Biochemist: The target is a GIY-YIG domain-containing protein from Brachyspira: MEDNKSYYVYIILCETDSYYTGITNDLINRFNKHAKGRGANYTKFRKPLRYLSAWKVENVNIALSVEHYIKSVDKKIKTMFIENKRLLKSYYIKEMKNKKKDFNINISIKSLSKKDIEYINNSVYNNTI

The starting binder is an antibody Fv: VH: QVQLQESGPGLVKPSETLSLTCTVSGFSVRGYLLHWVRQAPGKGLEWLGVISGFGRIGYNTPFTSRLTISVDTSKNQFSLKLSSVTAADTAVYYCARLELLAIAHWGQGTLVTVSS VL: EIVLTQSPDFQSVTPKEKVTITCRASQSISTDLHWYQQKPDQSPKLLIKHADTLASGIPSRFSGSGSGTDFTLTINSLEAEDAATYYCQQHKSKTATFGQGTKLEIK

This is the structural model for those sequences.
Amino acid sequence: MEDNKSYYVYIILCETDSYYTGITNDLINRFNKHAKGRGANYTKFRKPLRYLSAWKVENVNIALSVEHYIKSVDKKIKTMFIENKRLLKSYYIKEMKNKKKDFNINISIKSLSKKDIEYINNSVYNNTI
Amino acid sequence: QVQLQESGPGLVKPSETLSLTCTVSGFSVRGYLLHWVRQAPGKGLEWLGVISGFGRIGYNTPFTSRLTISVDTSKNQFSLKLSSVTAADTAVYYCARLELLAIAHWGQGTLVTVSS
Amino acid sequence: EIVLTQSPDFQSVTPKEKVTITCRASQSISTDLHWYQQKPDQSPKLLIKHADTLASGIPSRFSGSGSGTDFTLTINSLEAEDAATYYCQQHKSKTATFGQGTKLEIK
């Protein structure tokens, strides 16, 4: 069951004007864990405000690898990926080819739309409708 | 579209409290970092503080004893109160919204004059 | 506390000229520096974010560069409408500070 679920790599904005990158198979549940101080040490003292971007990936190994890549770049590059979500795949593949010349480039990294992100943000955290 | 609009009295007497409200549309205050910035006539921009949709606040150091920033998510508003004002607090006051670590959306600004 | 010092405070300029404005930070801020334009009686407008990235809708004659403590805003062929005051701004951690401003006027 869980092995067939979608995995996401995400970037959230924290209230100390900082980005946090993580992975999950459930974006809504993961955000709520961060908001309650149960998500990560980083977000325990820097509450999440909203998702900025997310990418659907095919498995947890790709999710961990992409997460590590995003964590290795500075804020300027993270901002570029948030604004131009399709660039993540090409930059990630270029980085992985530099490390492994026979890296398999046939991988799925699909960004969530602005509308999808807005829907998720409206659904998480104090949904008072 | 994203809009921010300052409102409040244009004239405040010395020693009293300056009170402003920023009403926003096109987004929820809950998900954003929200700033107050002022500009005295003929002078530069002076950052006053920031508030998150959860009420976490950062104040510019000189203002920590006089400044209160608050947010009201039900009204989609955030507010500024500056106590014990003097003529030096005469300025145009701007509310603004952070976008991807830069302040990209600004209100029109409102002039507040401190005078007897 | 991070202090941003702009240079010059004021510059009288001619259309079509290349104009350069500098901002120096009192300590390293990586590329976390942003530039704003403010025309008379108007709100500030974001020009450049993260030292060198044009904000949406900003003409390509504007460019930014720098990292660490020394940053530059360049207007490559000045237009009359570029007469304004320019501010650099850093937003590191919980605080923001602005430079004192650089006013450009047309000769």

Where do they meet?

Structural biologist: Every structure here is computed, and every binding outcome comes from a prediction, not a measurement. Numbering runs sequentially along each chain, with H: for heavy, L: for light and no prefix for the target.

CDR-H1 lies against Leu49, Arg50 and Tyr125, and CDR-H2 meets the loop carrying Glu15. CDR-H3 reaches from the strand residues Asp17 and Tyr19 to a helical face spanning Lys75 to Glu83, which the light chain also contacts. The best design so far serves as the template for each variant.

Biochemist: What happens with H:Ser52→Phe and H:Leu98→His together?

Structural biologist: H:Ser52 in CDR-H2 hydrogen-bonds to Glu15, while H:Leu98 in CDR-H3 grazes Asp17. Predicted affinity decreases sharply. The complex cannot be modelled with confidence, so there are no new contacts to interpret, and neither mutation can be singled out.

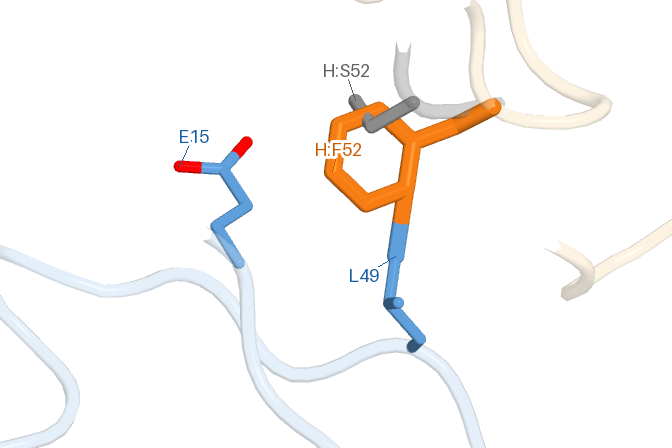
H:Ser52→Phe near Glu15 and Leu49, with the old side chain gray, the new one orange and target residues blue. These views use one predicted model apiece and draw its polar contacts as dashes; the text counts only contacts that most of the models share.

Biochemist: And H:Phe54→Ile?

Structural biologist: This CDR-H2 phenylalanine rests on Leu49. Predicted affinity increases, and the variant becomes the template. Isoleucine contacts Glu15 and Lys47 as well as Leu49, while H:Ser52 gains Leu49 and H:Arg56 gains Thr16. The smaller, branched side chain probably lets the loop fit more closely, outweighing the loss of the H:Arg56 salt bridge to Glu15 and the L:His50 hydrogen bond to Thr79.

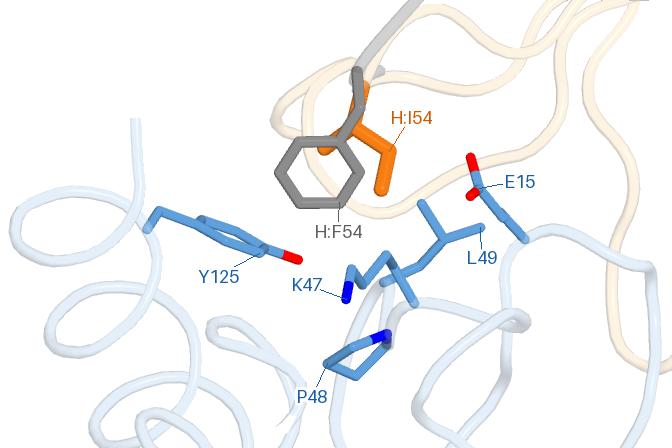
H:Phe54→Ile beside Glu15, Lys47 and Leu49.

Biochemist: What about H:Arg30→Asn in CDR-H1?

Structural biologist: The arginine lies against Tyr125 and hydrogen-bonds to Thr128 and the Leu49 backbone. With asparagine, predicted affinity decreases. Only the Tyr125 contact survives, and nearby H:Ser28 loses its own contact with that ring. Asparagine is presumably too short to reach the same hydrogen-bond partners.

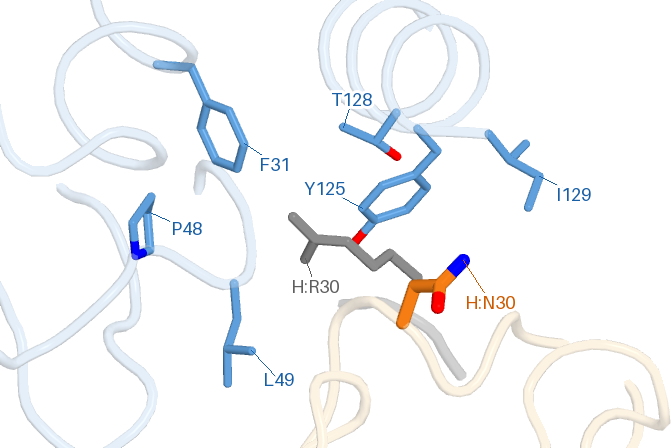
H:Arg30→Asn with Leu49, Tyr125 and Thr128.

Biochemist: How does L:His91→Asn fare?

Structural biologist: This CDR-L3 histidine hydrogen-bonds to Asp17. The mutation decreases predicted affinity. Asparagine keeps that bond, and the only contact lost is between H:Arg56 and Thr16, so the contacts offer no clear explanation.

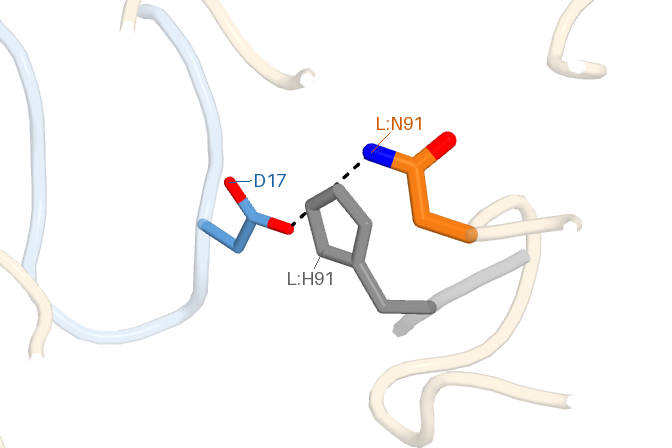
L:His91→Asn next to Asp17.

Biochemist: Suppose H:Arg56→Lys is paired with L:His91→Tyr.

Structural biologist: H:Arg56 in CDR-H2 lies along Glu15 and Thr16, and the histidine has its bond to Asp17. Predicted affinity decreases for the pair. Lysine retains only Glu15, while tyrosine gives up Asp17 and just brushes Lys75. Either loss could be responsible.

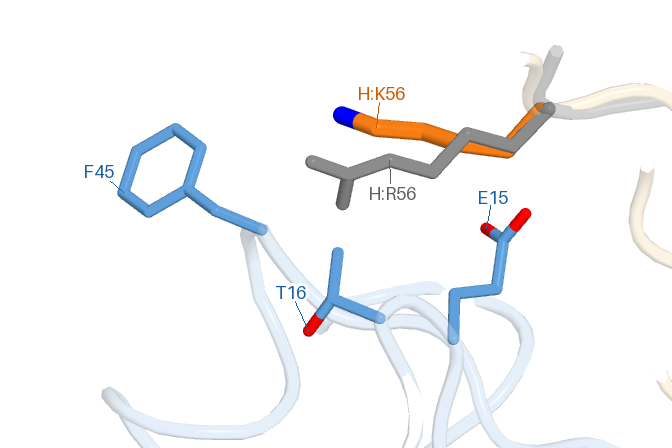
H:Arg56→Lys with Glu15, Thr16 and Phe45.

Biochemist: What does H:Leu101→Ser do in CDR-H3?

Structural biologist: The leucine sits against Asp17, Tyr19 and Lys75. Here predicted affinity increases, so serine joins the template. It hydrogen-bonds to both Asp17 and Lys75, and H:Leu98 settles against Asp17, although L:Asp32 loses its salt bridge to Lys75. A small hydroxyl group, able to donate and accept hydrogen bonds, likely suits these opposite charges better than a hydrocarbon does.

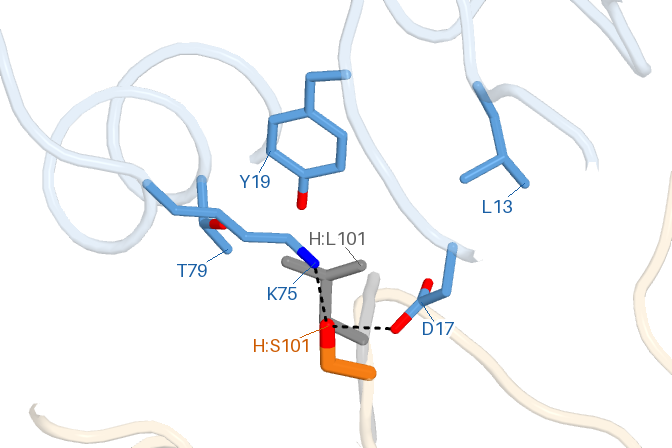
H:Leu101→Ser among Asp17, Tyr19 and Lys75.

Biochemist: And H:Ser28→Val with H:Glu99→Asp?

Structural biologist: H:Ser28 in CDR-H1 touches Tyr125, whereas H:Glu99 in CDR-H3 has no consistent partner on the target. Together the mutations increase predicted affinity, and both are carried forward. Valine still contacts Tyr125, and aspartate makes glancing contact with Arg50. More nonpolar surface against the ring may help, as may an acid near the arginine, but their effects cannot be separated.

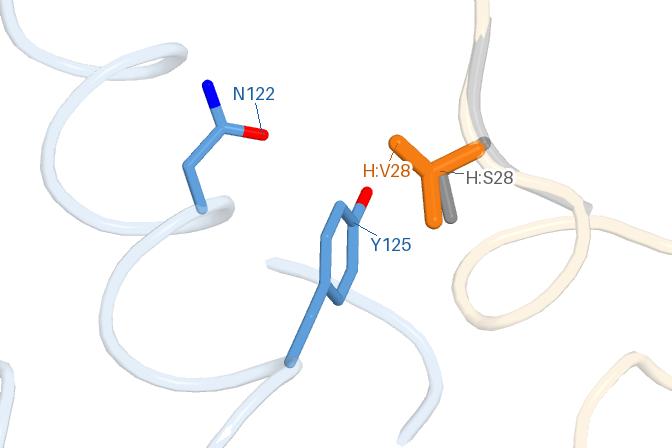
H:Ser28→Val near Asn122 and Tyr125.

Biochemist: What comes of H:Ser52→Ile?

Structural biologist: In this template the serine hydrogen-bonds to Glu15 and nestles against it and Leu49. There is a large decrease in predicted affinity. Isoleucine touches both residues but cannot make that bond. Although H:Arg56 regains its salt bridge, H:Arg30 and H:Leu33 lose Leu49, and H:Ile54 loses Glu15. The added bulk seems to displace its neighbours.

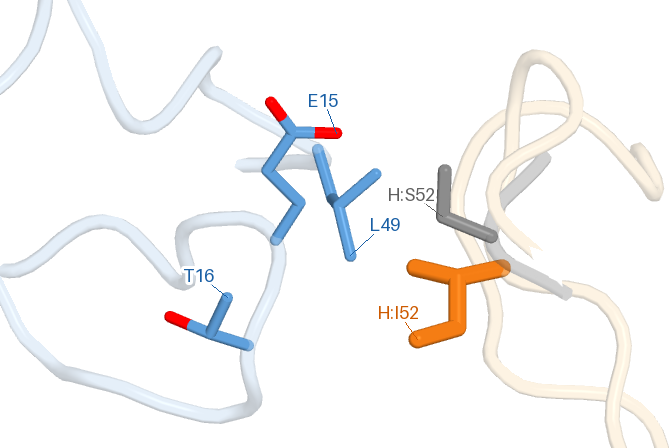
H:Ser52→Ile with Glu15, Thr16 and Leu49.

Biochemist: How about H:Ser101→Tyr?

Structural biologist: That serine bridges Asp17 and Lys75. Predicted affinity decreases when tyrosine replaces it. Both hydrogen bonds disappear, the tyrosine only skims Thr79, and L:His91 no longer lies against Asp17. A hydroxyl evidently needs the right placement, and the ring probably holds it too far out.

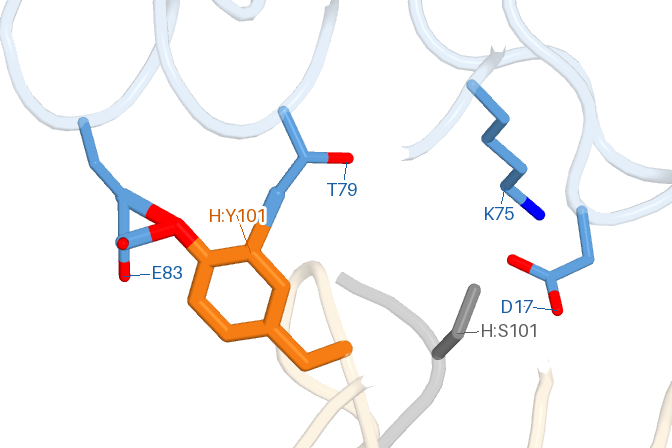
H:Ser101→Tyr near Asp17, Lys75 and Thr79.

Biochemist: What is the effect of H:Tyr32→Thr?

Structural biologist: This CDR-H1 tyrosine leans on Arg50. Predicted affinity decreases steeply. Threonine scarcely reaches Leu49 or Arg50, and H:Leu100 loses Tyr19. Arg50 gains a salt bridge to H:Asp99 but also sits near the positive H:Arg97. The ring likely provides a broad surface for Arg50 and may keep those like charges apart.

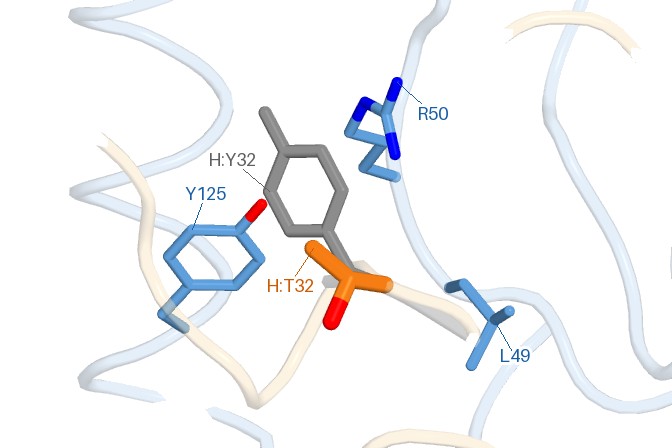
H:Tyr32→Thr with Leu49, Arg50 and Tyr125.

Biochemist: And H:Gly31→Tyr combined with H:Leu100→Ile?

Structural biologist: H:Gly31 in CDR-H1 hydrogen-bonds to Arg50 through its backbone. H:Leu100 in CDR-H3 fits among Tyr19, Leu52, Thr79, Ile82 and Glu83. The combination decreases predicted affinity. Tyrosine keeps the backbone bond, contacts Arg50, Asn121 and Tyr125, and bonds to the Asn121 backbone. Isoleucine retains only Ile82 and Glu83, and the bonds from H:Ser52 to Glu15 and H:Ser101 to Asp17 vanish. Those losses plausibly outweigh the gains, though either mutation could contribute.

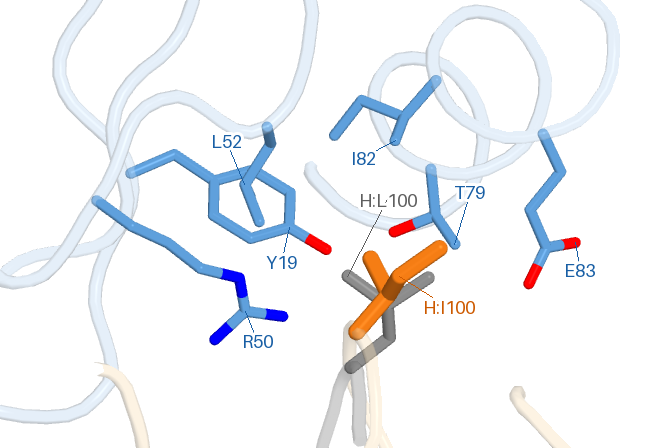
H:Leu100→Ile among Tyr19, Leu52, Thr79, Ile82 and Glu83.

Biochemist: What does H:Ser52→Tyr give?

Structural biologist: It replaces the serine that bonds to Glu15 and touches Leu49, and predicted affinity decreases greatly. Tyrosine moves onto Thr16, forming a backbone-to-backbone hydrogen bond, while H:Arg30 and H:Leu33 again lose Leu49. As with isoleucine, the space appears too tight, which would also fit the earlier pair containing phenylalanine.

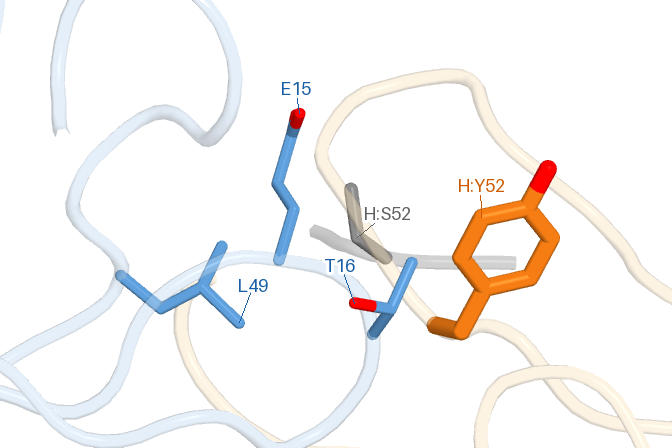
H:Ser52→Tyr beside Glu15, Thr16 and Leu49.

Biochemist: What about H:Arg30→Trp plus H:Leu100→Tyr?

Structural biologist: The arginine bonds to the Leu49 backbone and touches Tyr125, while the leucine sits between strands and helix. Predicted affinity decreases by a wide margin. Tryptophan spreads over Phe31, Val124, Tyr125 and Thr128 but lacks the backbone bond. Tyrosine keeps the leucine's partners except Tyr19. The missing bond, crowding around H:Tyr100, or both may be the cause.

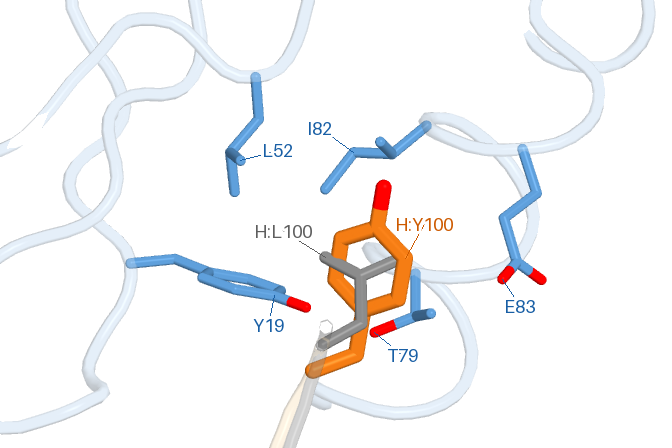
H:Leu100→Tyr with Tyr19, Leu52, Thr79, Ile82 and Glu83.

Biochemist: How does L:Lys49→Arg compare?

Structural biologist: This framework lysine forms a salt bridge with Glu83. Predicted affinity is about the same, so the template keeps lysine. Arginine preserves the bridge, suggesting that either positive side chain serves. Elsewhere, H:Asp99 gains a salt bridge to Arg50, while H:Leu100 loses Tyr19 and Leu52.

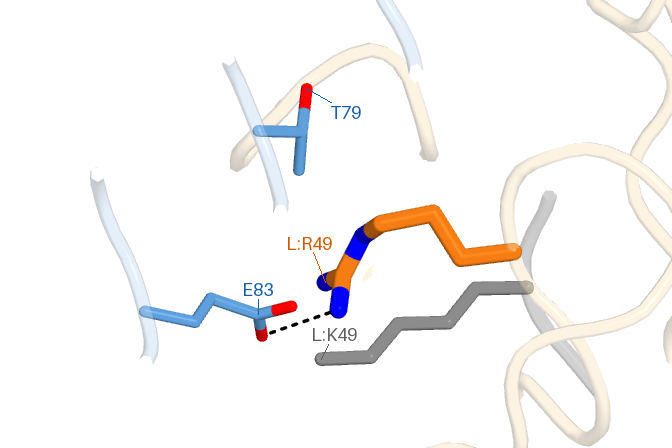
L:Lys49→Arg near Thr79 and Glu83.

Biochemist: And H:Gly31→His?

Structural biologist: The glycine contributes its backbone bond to Arg50. With histidine, predicted affinity decreases. That bond persists, and histidine adds contacts with Arg50 and Asn121, including a bond to the latter's backbone. However, H:Val28 and H:Arg30 both come off Tyr125. A side chain here may gain contacts at the expense of others, as the variant with H:Tyr31 also suggests.

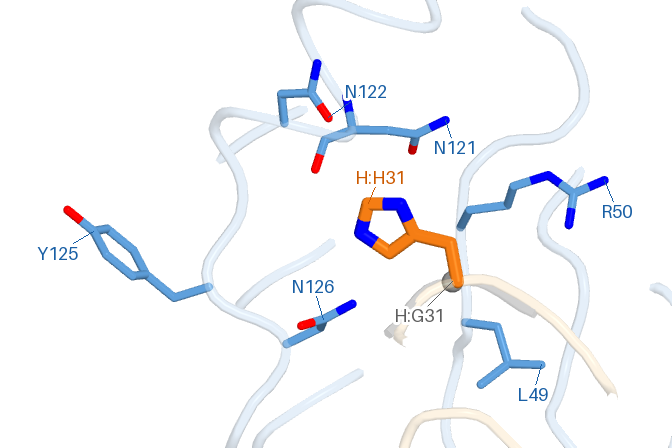
H:Gly31→His with Arg50, Asn121 and Tyr125.

Biochemist: What happens with L:Ser93→Thr?

Structural biologist: This CDR-L3 serine lightly brushes Thr16 and Asp17. Predicted affinity is essentially unchanged, and serine stays. Threonine only grazes Thr16, so the position is probably too peripheral for an extra methyl group to matter.

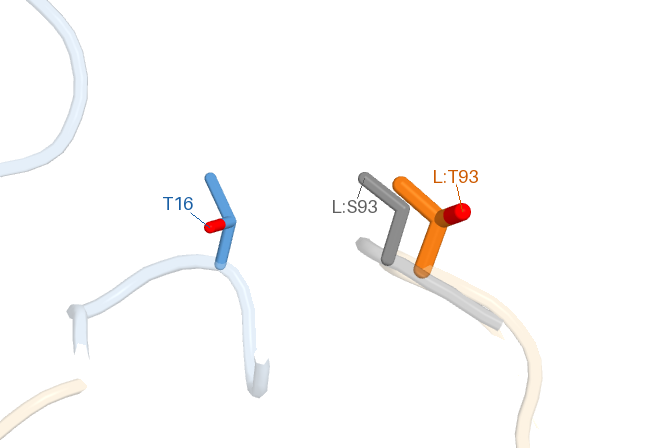
L:Ser93→Thr next to Thr16.

Biochemist: Which design is best overall?

Structural biologist: The one carrying H:Ser28→Val, H:Phe54→Ile, H:Glu99→Asp and H:Leu101→Ser. Its predicted affinity is far higher than the starting design's, and its interface is modelled with confidence.

Its sequence is: VH: QVQLQESGPGLVKPSETLSLTCTVSGFVVRGYLLHWVRQAPGKGLEWLGVISGIGRIGYNTPFTSRLTISVDTSKNQFSLKLSSVTAADTAVYYCARLDLSAIAHWGQGTLVTVSS VL: EIVLTQSPDFQSVTPKEKVTITCRASQSISTDLHWYQQKPDQSPKLLIKHADTLASGIPSRFSGSGSGTDFTLTINSLEAEDAATYYCQQHKSKTATFGQGTKLEIK

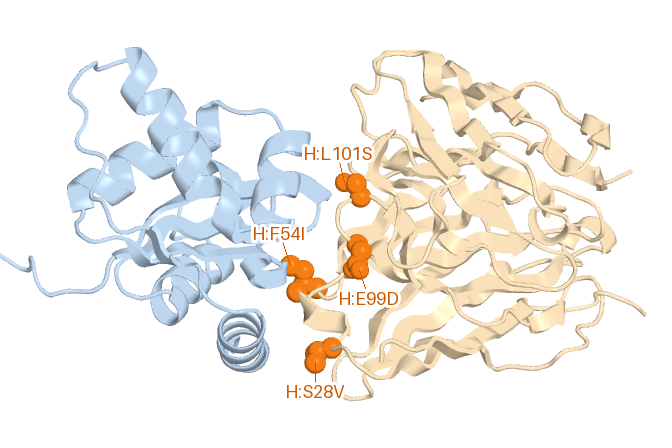
The final complex, with the target pale blue, the binder pale orange and side chains that differ from the start as orange spheres.

Biochemist: So what does this target want from a binder?

Structural biologist: The predictions favor small hydrogen-bonding side chains at two charged spots: H:Ser52 against Glu15, and H:Ser101 between Asp17 and Lys75. They also favor an aromatic H:Tyr32 on Arg50, a long H:Arg30 reaching the Leu49 backbone, and a compact, hydrophobic H:Ile54. H:Leu100 between strands and helix, H:Val28 on Tyr125, H:Arg56 and H:Asp99 look worth keeping, though their support comes from paired mutations. In the light chain, L:His91 is preferred beside Asp17, and either lysine or arginine can face Glu83.

They argue against enlarging either serine, removing the H:Tyr32 ring or putting a bulky residue in place of H:Gly31. Extra contacts at the rim do not appear to repay disturbing the hydrogen bonds and close fit already there.